# Mutating a nanobody against phosphoribosylpyrophosphate synthetase

Target, phosphoribosylpyrophosphate synthetase from Bacteroidota: MQYEIPSTDADMKTLSSCINKLASDGYTEQFQISEDGLLSSGKGKNYRPEQVHVVNFFRFEGSSDPDDNSILYAIETDGGEKGTLTDAYGTYADPRVGKFMKEVEDISKKK

Starting nanobody, numbered sequentially along the chain: DVQLVESGGGLVQPGGSLRLSCAASESITSSNYYAWYRQGPGEQRELVAVIGSGGKTDYADSVKGRFTISRDNAKNMVYLLMSNLRPEDTAVYYCNRLNSGPWGQGTQVTVSS

Co-folded model of the target and the binder:
């Protein structure tokens, strides 16, 4: 990850406002994790962890249920795509997302 | 891949109401995030509502208090109830699962007197 603490300004308080702000900054692609890596939904292209750069991330907590937490990654790829990946945090988290992002982080530290 | 088909759009007067539907090709689960987006003429696509894990909802400020997102897991449906519609709500509305495949054709909503 690009391991900065997330901004706390008004545009970044909720998942929807953060997604919309990032889209206005050019992060319009929706990513997902597939068996072959980070998949760009619009382009159908898979990226390996060494091709992926997390430029920021944001954590959002549910008001009354800790299982409602979510995390949003702002991502740039070596293929020139900018977009986001949303995951749950905690019980509903996708373990493939966590594994992939850990590998991205580990590669970043080795440089 | 999940296919999501939007319907329920149309022409409506200002102040009117409309319910959009989103039919999914696979089972809808409470662990996935589903969202409605809209794109007006010459505008960037905007997320307007999301329903996530545990049924939590979140709304863009532009629609808060007027739009309600919901889902029916048994019917594989996601809905957007739009009330007190304004001309600026005119757009093509898209349903999508967050972190999911390409956009569908959408459903046109036109709010005009």
């Amino acid at each position: 990850m690009q391991y900065e603490i997330p901004s706390t300004d008004a545009d970044m308080k909720t998942l929807s406002s953060c997604i919309n702000k990032l889209a206005s900054d050019g992060y319009t692609e929706q990513f997902q994790i597939s068996e072959d890596g980070l998949l760009s939904s619009g382009k159908g292209k898979n990226y390996r962890p060494e091709q992926v750069h997390v430029v920021n991330f944001f954590r959002f907590e549910g008001s009354s249920d800790p299982d409602d937490n979510s995390i949003l990654y702002a991502i740039e790829t070596d293929g020139g795509e900018k977009g986001t990946l949303t995951d749950a945090y905690g019980t509903y988290a996708d373990p493939r997302v966590g594994k992939f992002m850990k590998e991205v982080e580990d590669i970043s530290k080795k440089k | 891949d999940v296919q999501l088909v939007e319907s329920g759009g149309g022409l409506v007067q200002p102040g009117g109401s409309l319910r959009l539907s989103c039919a999914a090709s696979e089972s809808i689960t409470s662990s996935n995030y589903y969202a409605w987006y809209r794109q007006g003429p010459g505008e960037q696509r905007e997320l307007v509502a999301v329903i996530g894990s545990g049924g939590k909802t979140d709304y863009a400020d532009s629609v808060k208090g007027r739009f309600t997102i919901s889902r029916d897991n048994a019917k594989n449906m996601v809905y957007l109830l739009m009330s007190n519609l304004r001309p600026e709500d005119t757009a093509v509305y898209y349903c999508n699962r967050l972190n999911s495949g390409p956009w569908g054709q959408g459903t046109q909503v036109t709010v005009s007197s």

All structures and outcomes here are computed predictions, and none has been measured.

## G54Q, D58A and N99D

With G54Q, D58A and N99D, the binder is predicted to bind far worse, so the starting sequence remains the working design. Originally, its CDR2 residue D58 hydrogen-bonds to target S16, its CDR3 residue N99 bonds to the backbone of target T86, and G54 makes little contact. The variant cannot be placed reliably. Alanine removes a hydrogen-bond acceptor and aspartate removes a donor, either of which could matter.

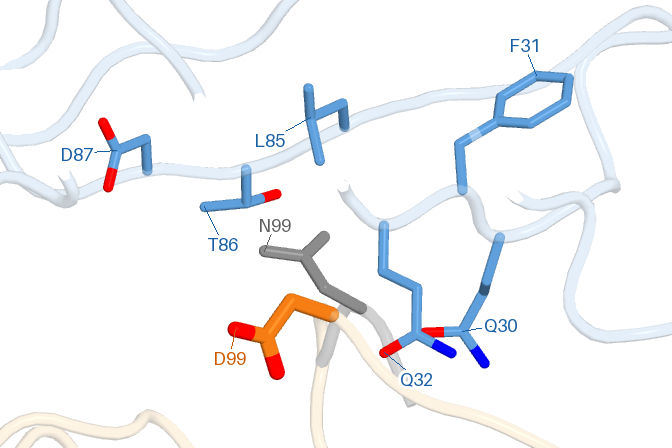
N99D laid onto the earlier pose, with the old side chain gray, the new one orange, and target Q30, Q32, L85 and T86 blue. Throughout, dashed lines are the polar contacts of just the one model drawn; a bond that most other predictions lack is treated as absent in the text.

## S100Y

The modelled interface improves with S100Y alone, and this CDR3 variant becomes the working design. The residue's backbone hydrogen bond moves from target S41 to Q30, while binder D58 gains contact with target T14. The benefit may come from a shift in how the binder sits, since the ring shows no steady packing yet.

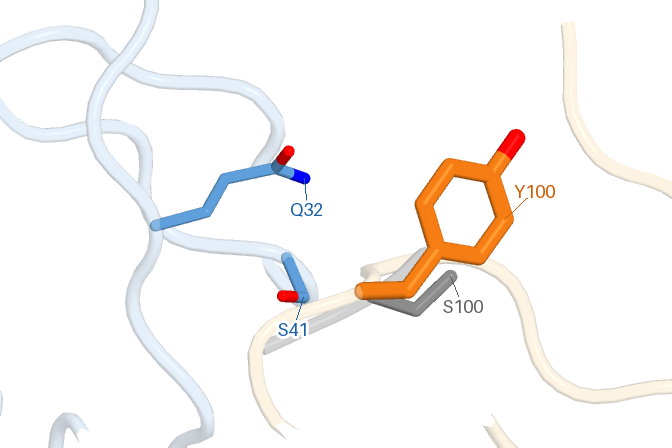
S100Y beside target Q32 and S41.

## S31D and N99F

Combining S31D and N99F makes predicted binding much worse, and both are dropped. In the working design, binder S31 in CDR1 rests against target Y92, and binder N99 fits against target Q32, L85 and T86. No dependable pose emerges afterward. Phenylalanine cannot reproduce asparagine's side-chain bond to the target backbone, although the new charge at 31 may also contribute.

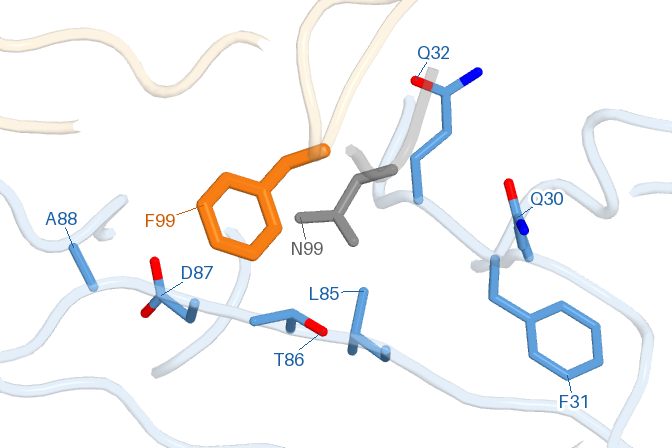
N99F among target Q30 to Q32 and L85 to A88.

## R97T, N99L and Y100N

The CDR3 mutations R97T, N99L and Y100N cause the modelled interface to deteriorate sharply and are discarded. Binder R97 only grazes target Q30 beforehand, so likelier causes are the loss of the N99 amide or of the helpful Y100. Leucine is close to asparagine in size but has no polar group. The new contacts are too uncertain to read.

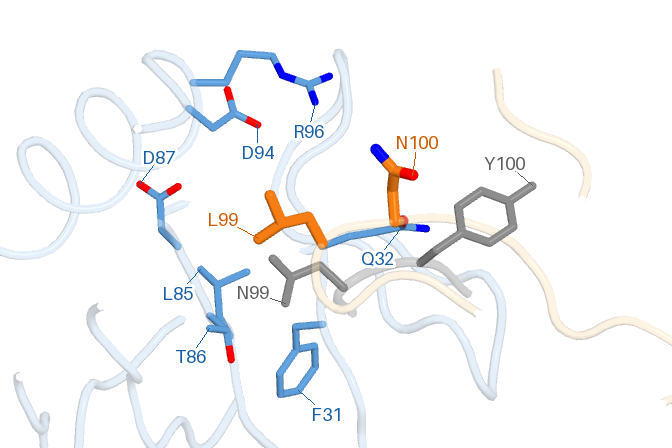
N99L and Y100N near target F31, Q32, L85 and T86.

## G52F

G52F in CDR2 leaves predicted binding about the same and is not adopted. Where glycine has no lasting contact, the ring lies against target L15 and D68. Binder G54 gains a backbone bond to target D68, but binder N99 loses contact with target L85. Covering more surface does not necessarily help.

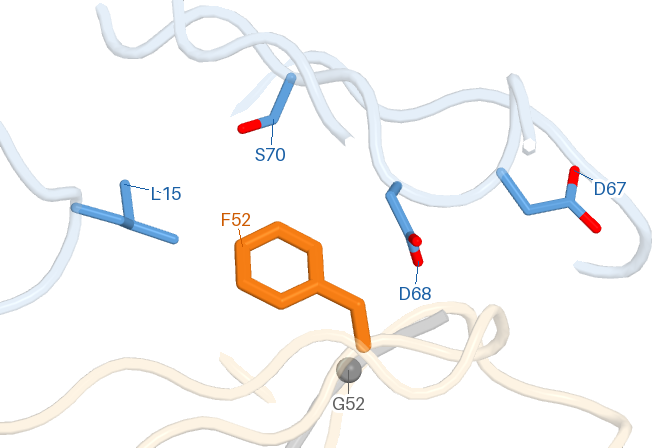
G52F with target L15, D67, D68 and S70.

## Y33R and D58N

The variant carrying Y33R and D58N is predicted to bind far worse, and the working design stands. Binder Y33 in CDR1 normally sits against target L15, S70 and A88, while binder D58 bonds to target T14, S16 and the backbone of L15 and S16. The variant finds no convincing position. Those backbone groups begin a helix, where a negative charge is often favorable, so even neutral asparagine may be a poor substitute. Arginine also gives up the aromatic ring.

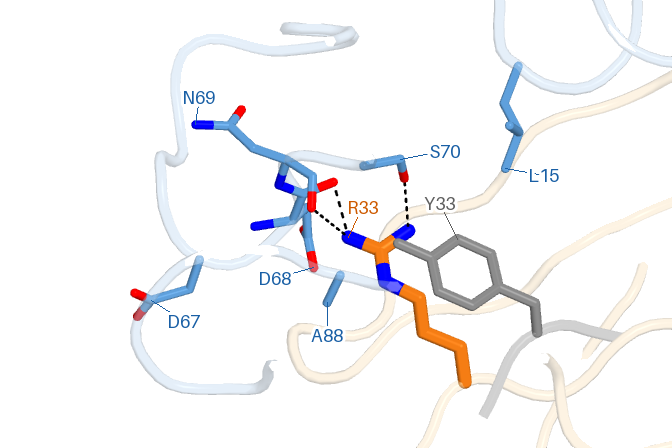
Y33R near target L15, D68, S70 and A88.

## S53R, L98F and N99H

Predicted binding worsens with S53R, L98F and N99H, so this variant is set aside. Beforehand, binder S53 in CDR2 bonds to the backbone of target D67, and binder L98 and N99 both lean on target T86. Larger rings may fit poorly against that strand, but the variant's placement is too doubtful to tell.

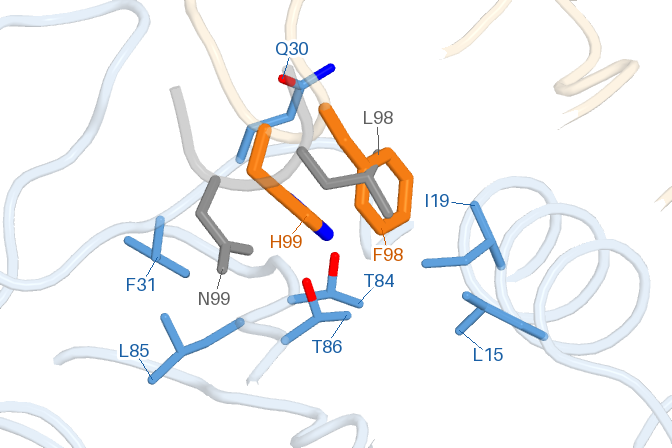
N99H and L98F with target I19, Q30 and T84 to T86.

## N32R and S53R

Together, N32R and S53R improve the modelled interface and enter the working design. Binder R53 keeps serine's contact with target Y92 but loses its bond to D67, and binder R32 has no steady partner. Binder Y33 trades target A88 for T86, and binder S31 leaves target Y92. These contacts do not explain the gain, though added positive charge may suit the nearby target D67 and D68.

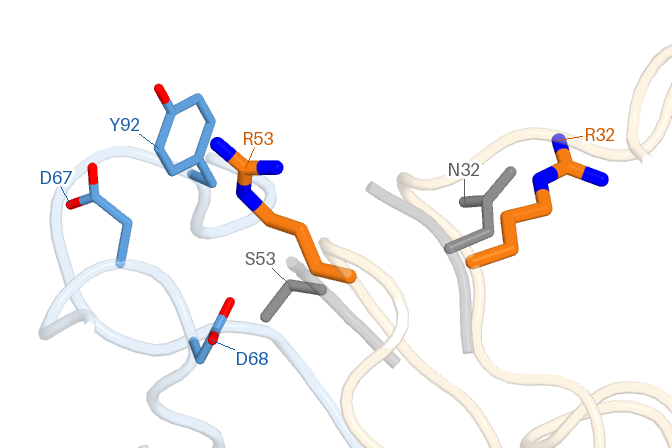
S53R and N32R near target D67, D68 and Y92.

## Y33K and D58Q

Y33K with D58Q brings a large drop in predicted binding, and neither is kept. Binder Y33 had covered target S70 and T86, and binder D58 had bonded to target L15 and S16; now no trustworthy arrangement appears. As with Y33R and D58N, a ring and a carboxylate vanish together, so their effects cannot be separated.

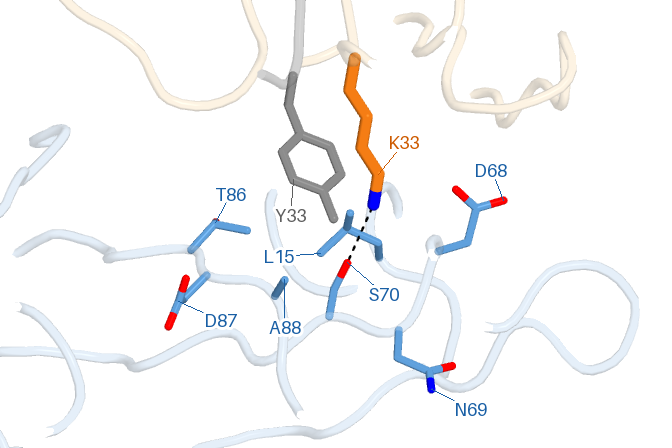
Y33K among target L15, S70 and T86 to A88.

## R53I, Y59S and G101L

The modelled interface deteriorates under R53I, Y59S and G101L, leaving the working design unchanged. Binder I53 still meets target Y92, and binder S59 adds a backbone bond to target S16. In CDR3, L101 reaches target Q30, F31, Q32, L39 and S41, where glycine made only glancing contact. The richer contacts do not account for the loss; removing the charge at 53 is one possible cause.

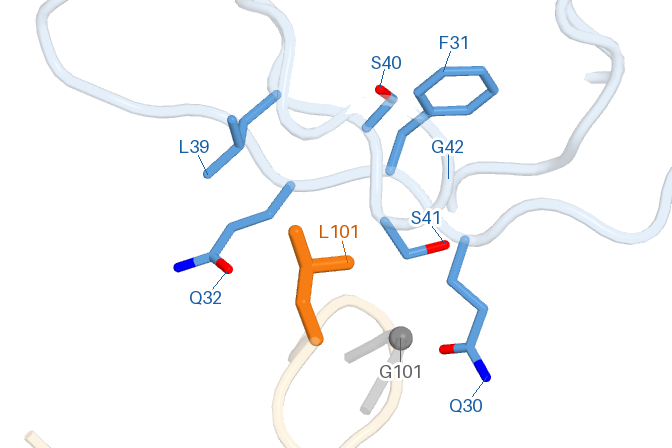
G101L beside target Q30 to Q32, L39 and S41.

## S30G, N99Q and Y100R

A variant with S30G, N99Q and Y100R is predicted to bind worse and is not retained. Binder position 30 has no steady contact either way. Binder Q99 bonds to target T84 instead of the T86 backbone, and binder positions 99 and 100 both lose their backbone bonds to target Q30. New bonds to target D67 and D68 apparently do not compensate. Glutamine keeps the amide, so side-chain length may matter at 99, though Y100 is lost too.

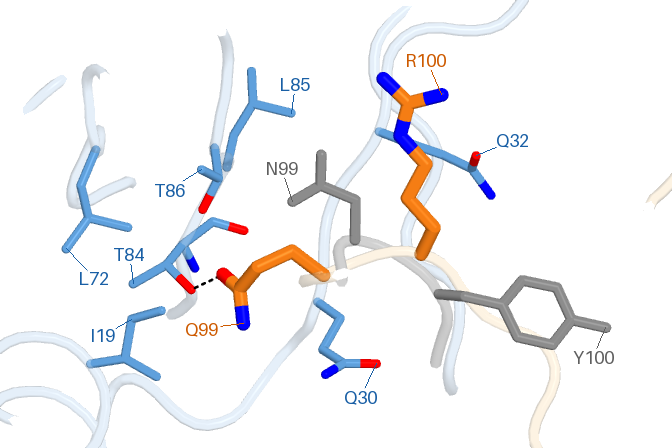
N99Q and Y100R with target Q30, Q32, T84 and T86.

## L98I

L98I alone makes little difference to predicted binding, so the working design keeps leucine. Both isomers rest on target T86. Binder R53 and G55 gain backbone bonds to target D68, while binder D58 loses its bond to target L15 and binder N99 its contact with target L85. These changes may roughly cancel.

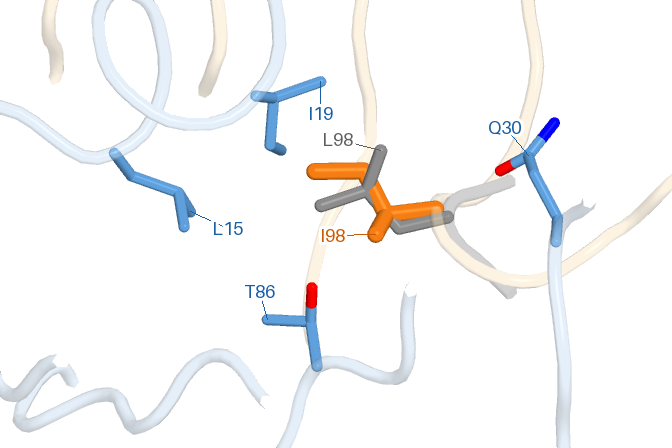
L98I near target L15, I19, Q30 and T86.

## S31I, G52F and K56G

With S31I, G52F and K56G, the binder is predicted to bind better, and all three are carried forward. Binder I31 has no lasting contact, and F52 again meets target L15 and D68. Binder G56 exchanges lysine's packing against target G62 and D68 for a backbone bond to D68. Binder Y33 also gains bonds to the backbone of target D87 and A88.

Since G52F alone was neutral earlier, the gain probably depends on other changes. Glycine may let CDR2 settle closer around target D68.

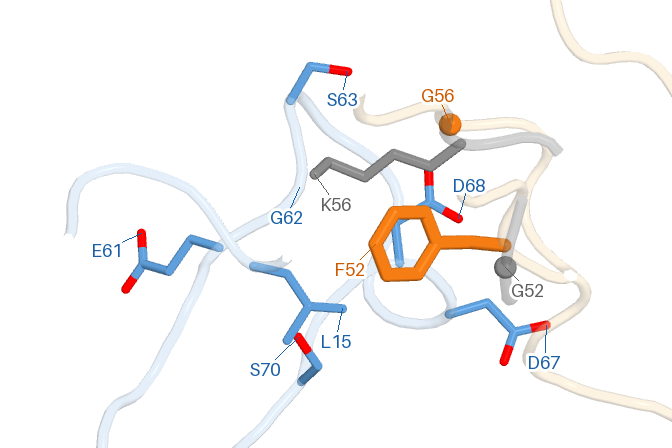
K56G and G52F with target L15, G62, D67 and D68.

## D58W, N99L and Y100E

Predicted binding falls steeply with D58W, N99L and Y100E, and the variant is discarded. It has no credible pose in place of the earlier bonds to target L15, S16, Q30 and T86. Hydrophobic groups replace polar ones in both CDR2 and CDR3, plausibly loosening two anchors at once.

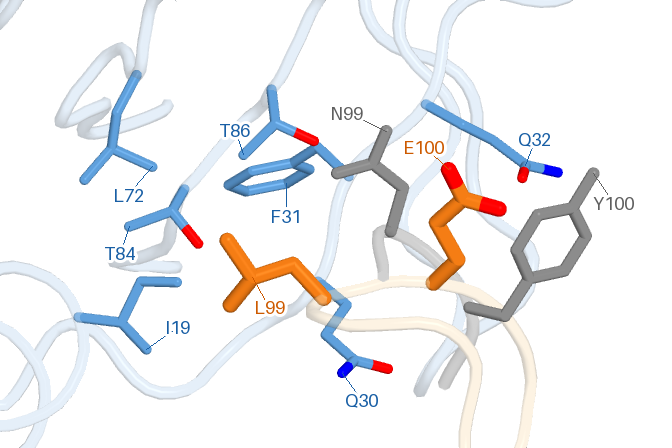
N99L and Y100E near target Q30, Q32, T84 and T86.

## Y33F, Y34L and L98I

The modelled interface improves with Y33F, Y34L and L98I, which join the working design. Lacking the hydroxyl, binder F33 gives up the bonds to target D87 and A88, but stays against S70, T86 and D87 and adds L15. Binder I98 now reaches target I19 as well as T86, while binder L34 has no steady target contact. Closer hydrophobic packing against the helix may outweigh the lost bonds, though no single mutation can take the credit.

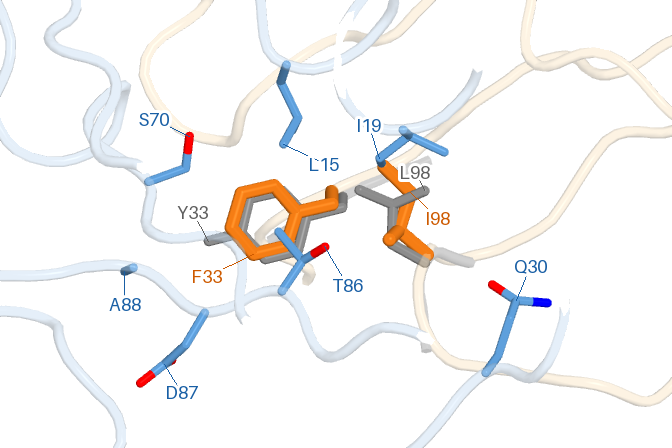
Y33F and L98I among target L15, I19, S70, T86 and D87.

## F33S, F52K and R53Y

F33S, F52K and R53Y yield a far worse modelled interface and are dropped. Binder S33 loses the ring's contacts, and binder K52 bonds to the backbone of target D68 but leaves L15. Binder Y53 cannot keep the salt bridge that R53 now makes with target D67. Uncovering L15 and removing that charge pair probably both cost something.

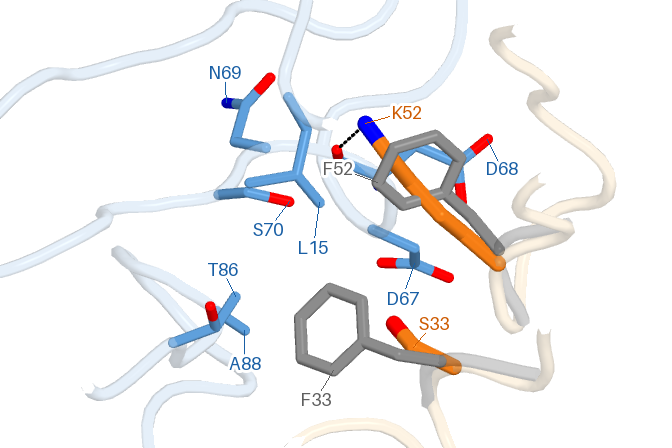
F52K and F33S with target L15, D68, S70 and T86.

## V50L, G54K and Y59Q

Predicted binding is essentially unchanged by V50L, G54K and Y59Q in CDR2, so none is adopted. Binder L50 fits more closely against target L15 and S16, and binder Q59 adds a backbone bond to S16. Binder K54 keeps its backbone bond to target D68 and lies along D65, D67 and D68, while binder G55 loses its bond. The lysine forms no salt bridge, which may limit its value.

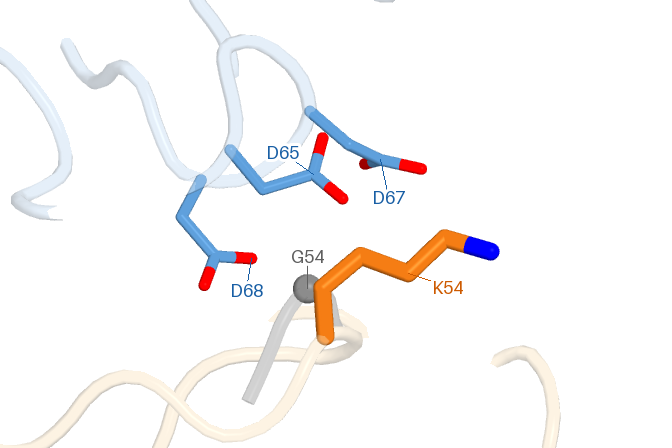
G54K beside target D65, D67 and D68.

## R53K, G55E and D58L

With R53K, G55E and D58L, the modelled interface deteriorates greatly, and the working design stays. Binder L58 touches target T14 and L15 but loses the bonds to S16. Binder K53 does not maintain the salt bridge to target D67, and binder positions 54 and 55 lose their backbone bonds to target D68. The acidic loop may repel the new glutamate.

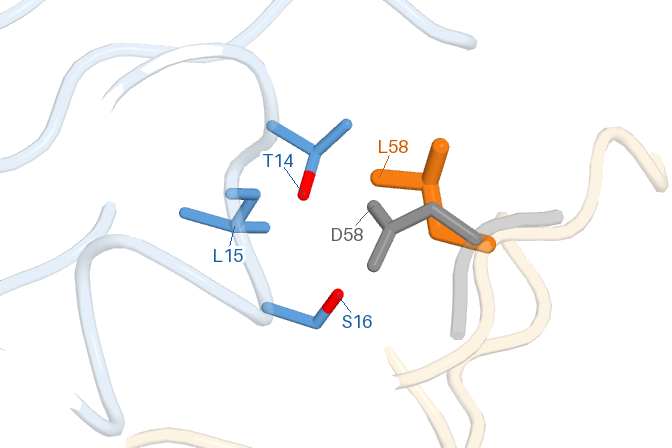
D58L with target T14, L15 and S16.

## The resulting design

The best design carries S31I, N32R, Y33F, Y34L, G52F, S53R, K56G, L98I and S100Y. It is predicted to bind far better than the start, with a confidently modelled interface.

Its sequence: DVQLVESGGGLVQPGGSLRLSCAASESITSIRFLAWYRQGPGEQRELVAVIFRGGGTDYADSVKGRFTISRDNAKNMVYLLMSNLRPEDTAVYYCNRINYGPWGQGTQVTVSS

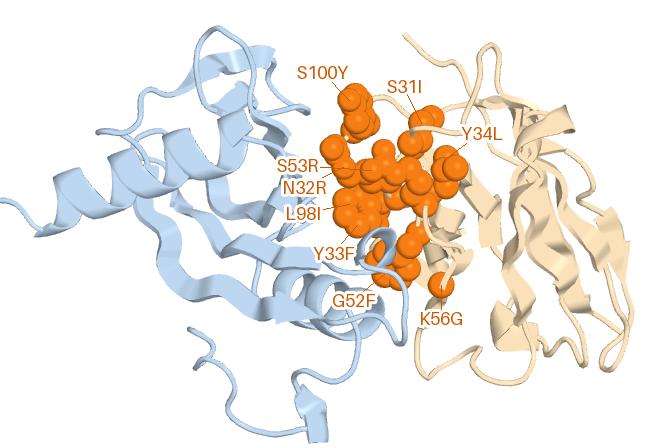
The whole final complex, with the target pale blue, the binder pale orange and side chains that differ from the start as orange spheres.

## What this target wants from a binder

The predictions favor two short polar anchors on the binder: D58 at the start of the target helix around S16, and N99 against the target strand at T86. Every variant replacing either fares worse, even with similar side chains, although each also carries other mutations.

They also favor an aromatic ring at binder 33, with F33, F52 and I98 together covering target L15, I19 and T86. Binder Y100, which ends up against target Q32, is the only gain isolated by a single mutation. Binder framework residues Q44 and L47 touch the helix too, but are untested.

At the target's acidic loop, the preferred arrangement is binder R53 paired with target D67, and glycines at binder 54 to 56 offering backbone bonds to target D68, with lysine tolerated at 54. Binder R32 finishes against target A88 and Y92.

The predictions argue against replacing either anchor, putting small or charged residues at binder 33 and, more tentatively, placing an acid at binder 55. Extra contacts alone are no reason to keep a mutation.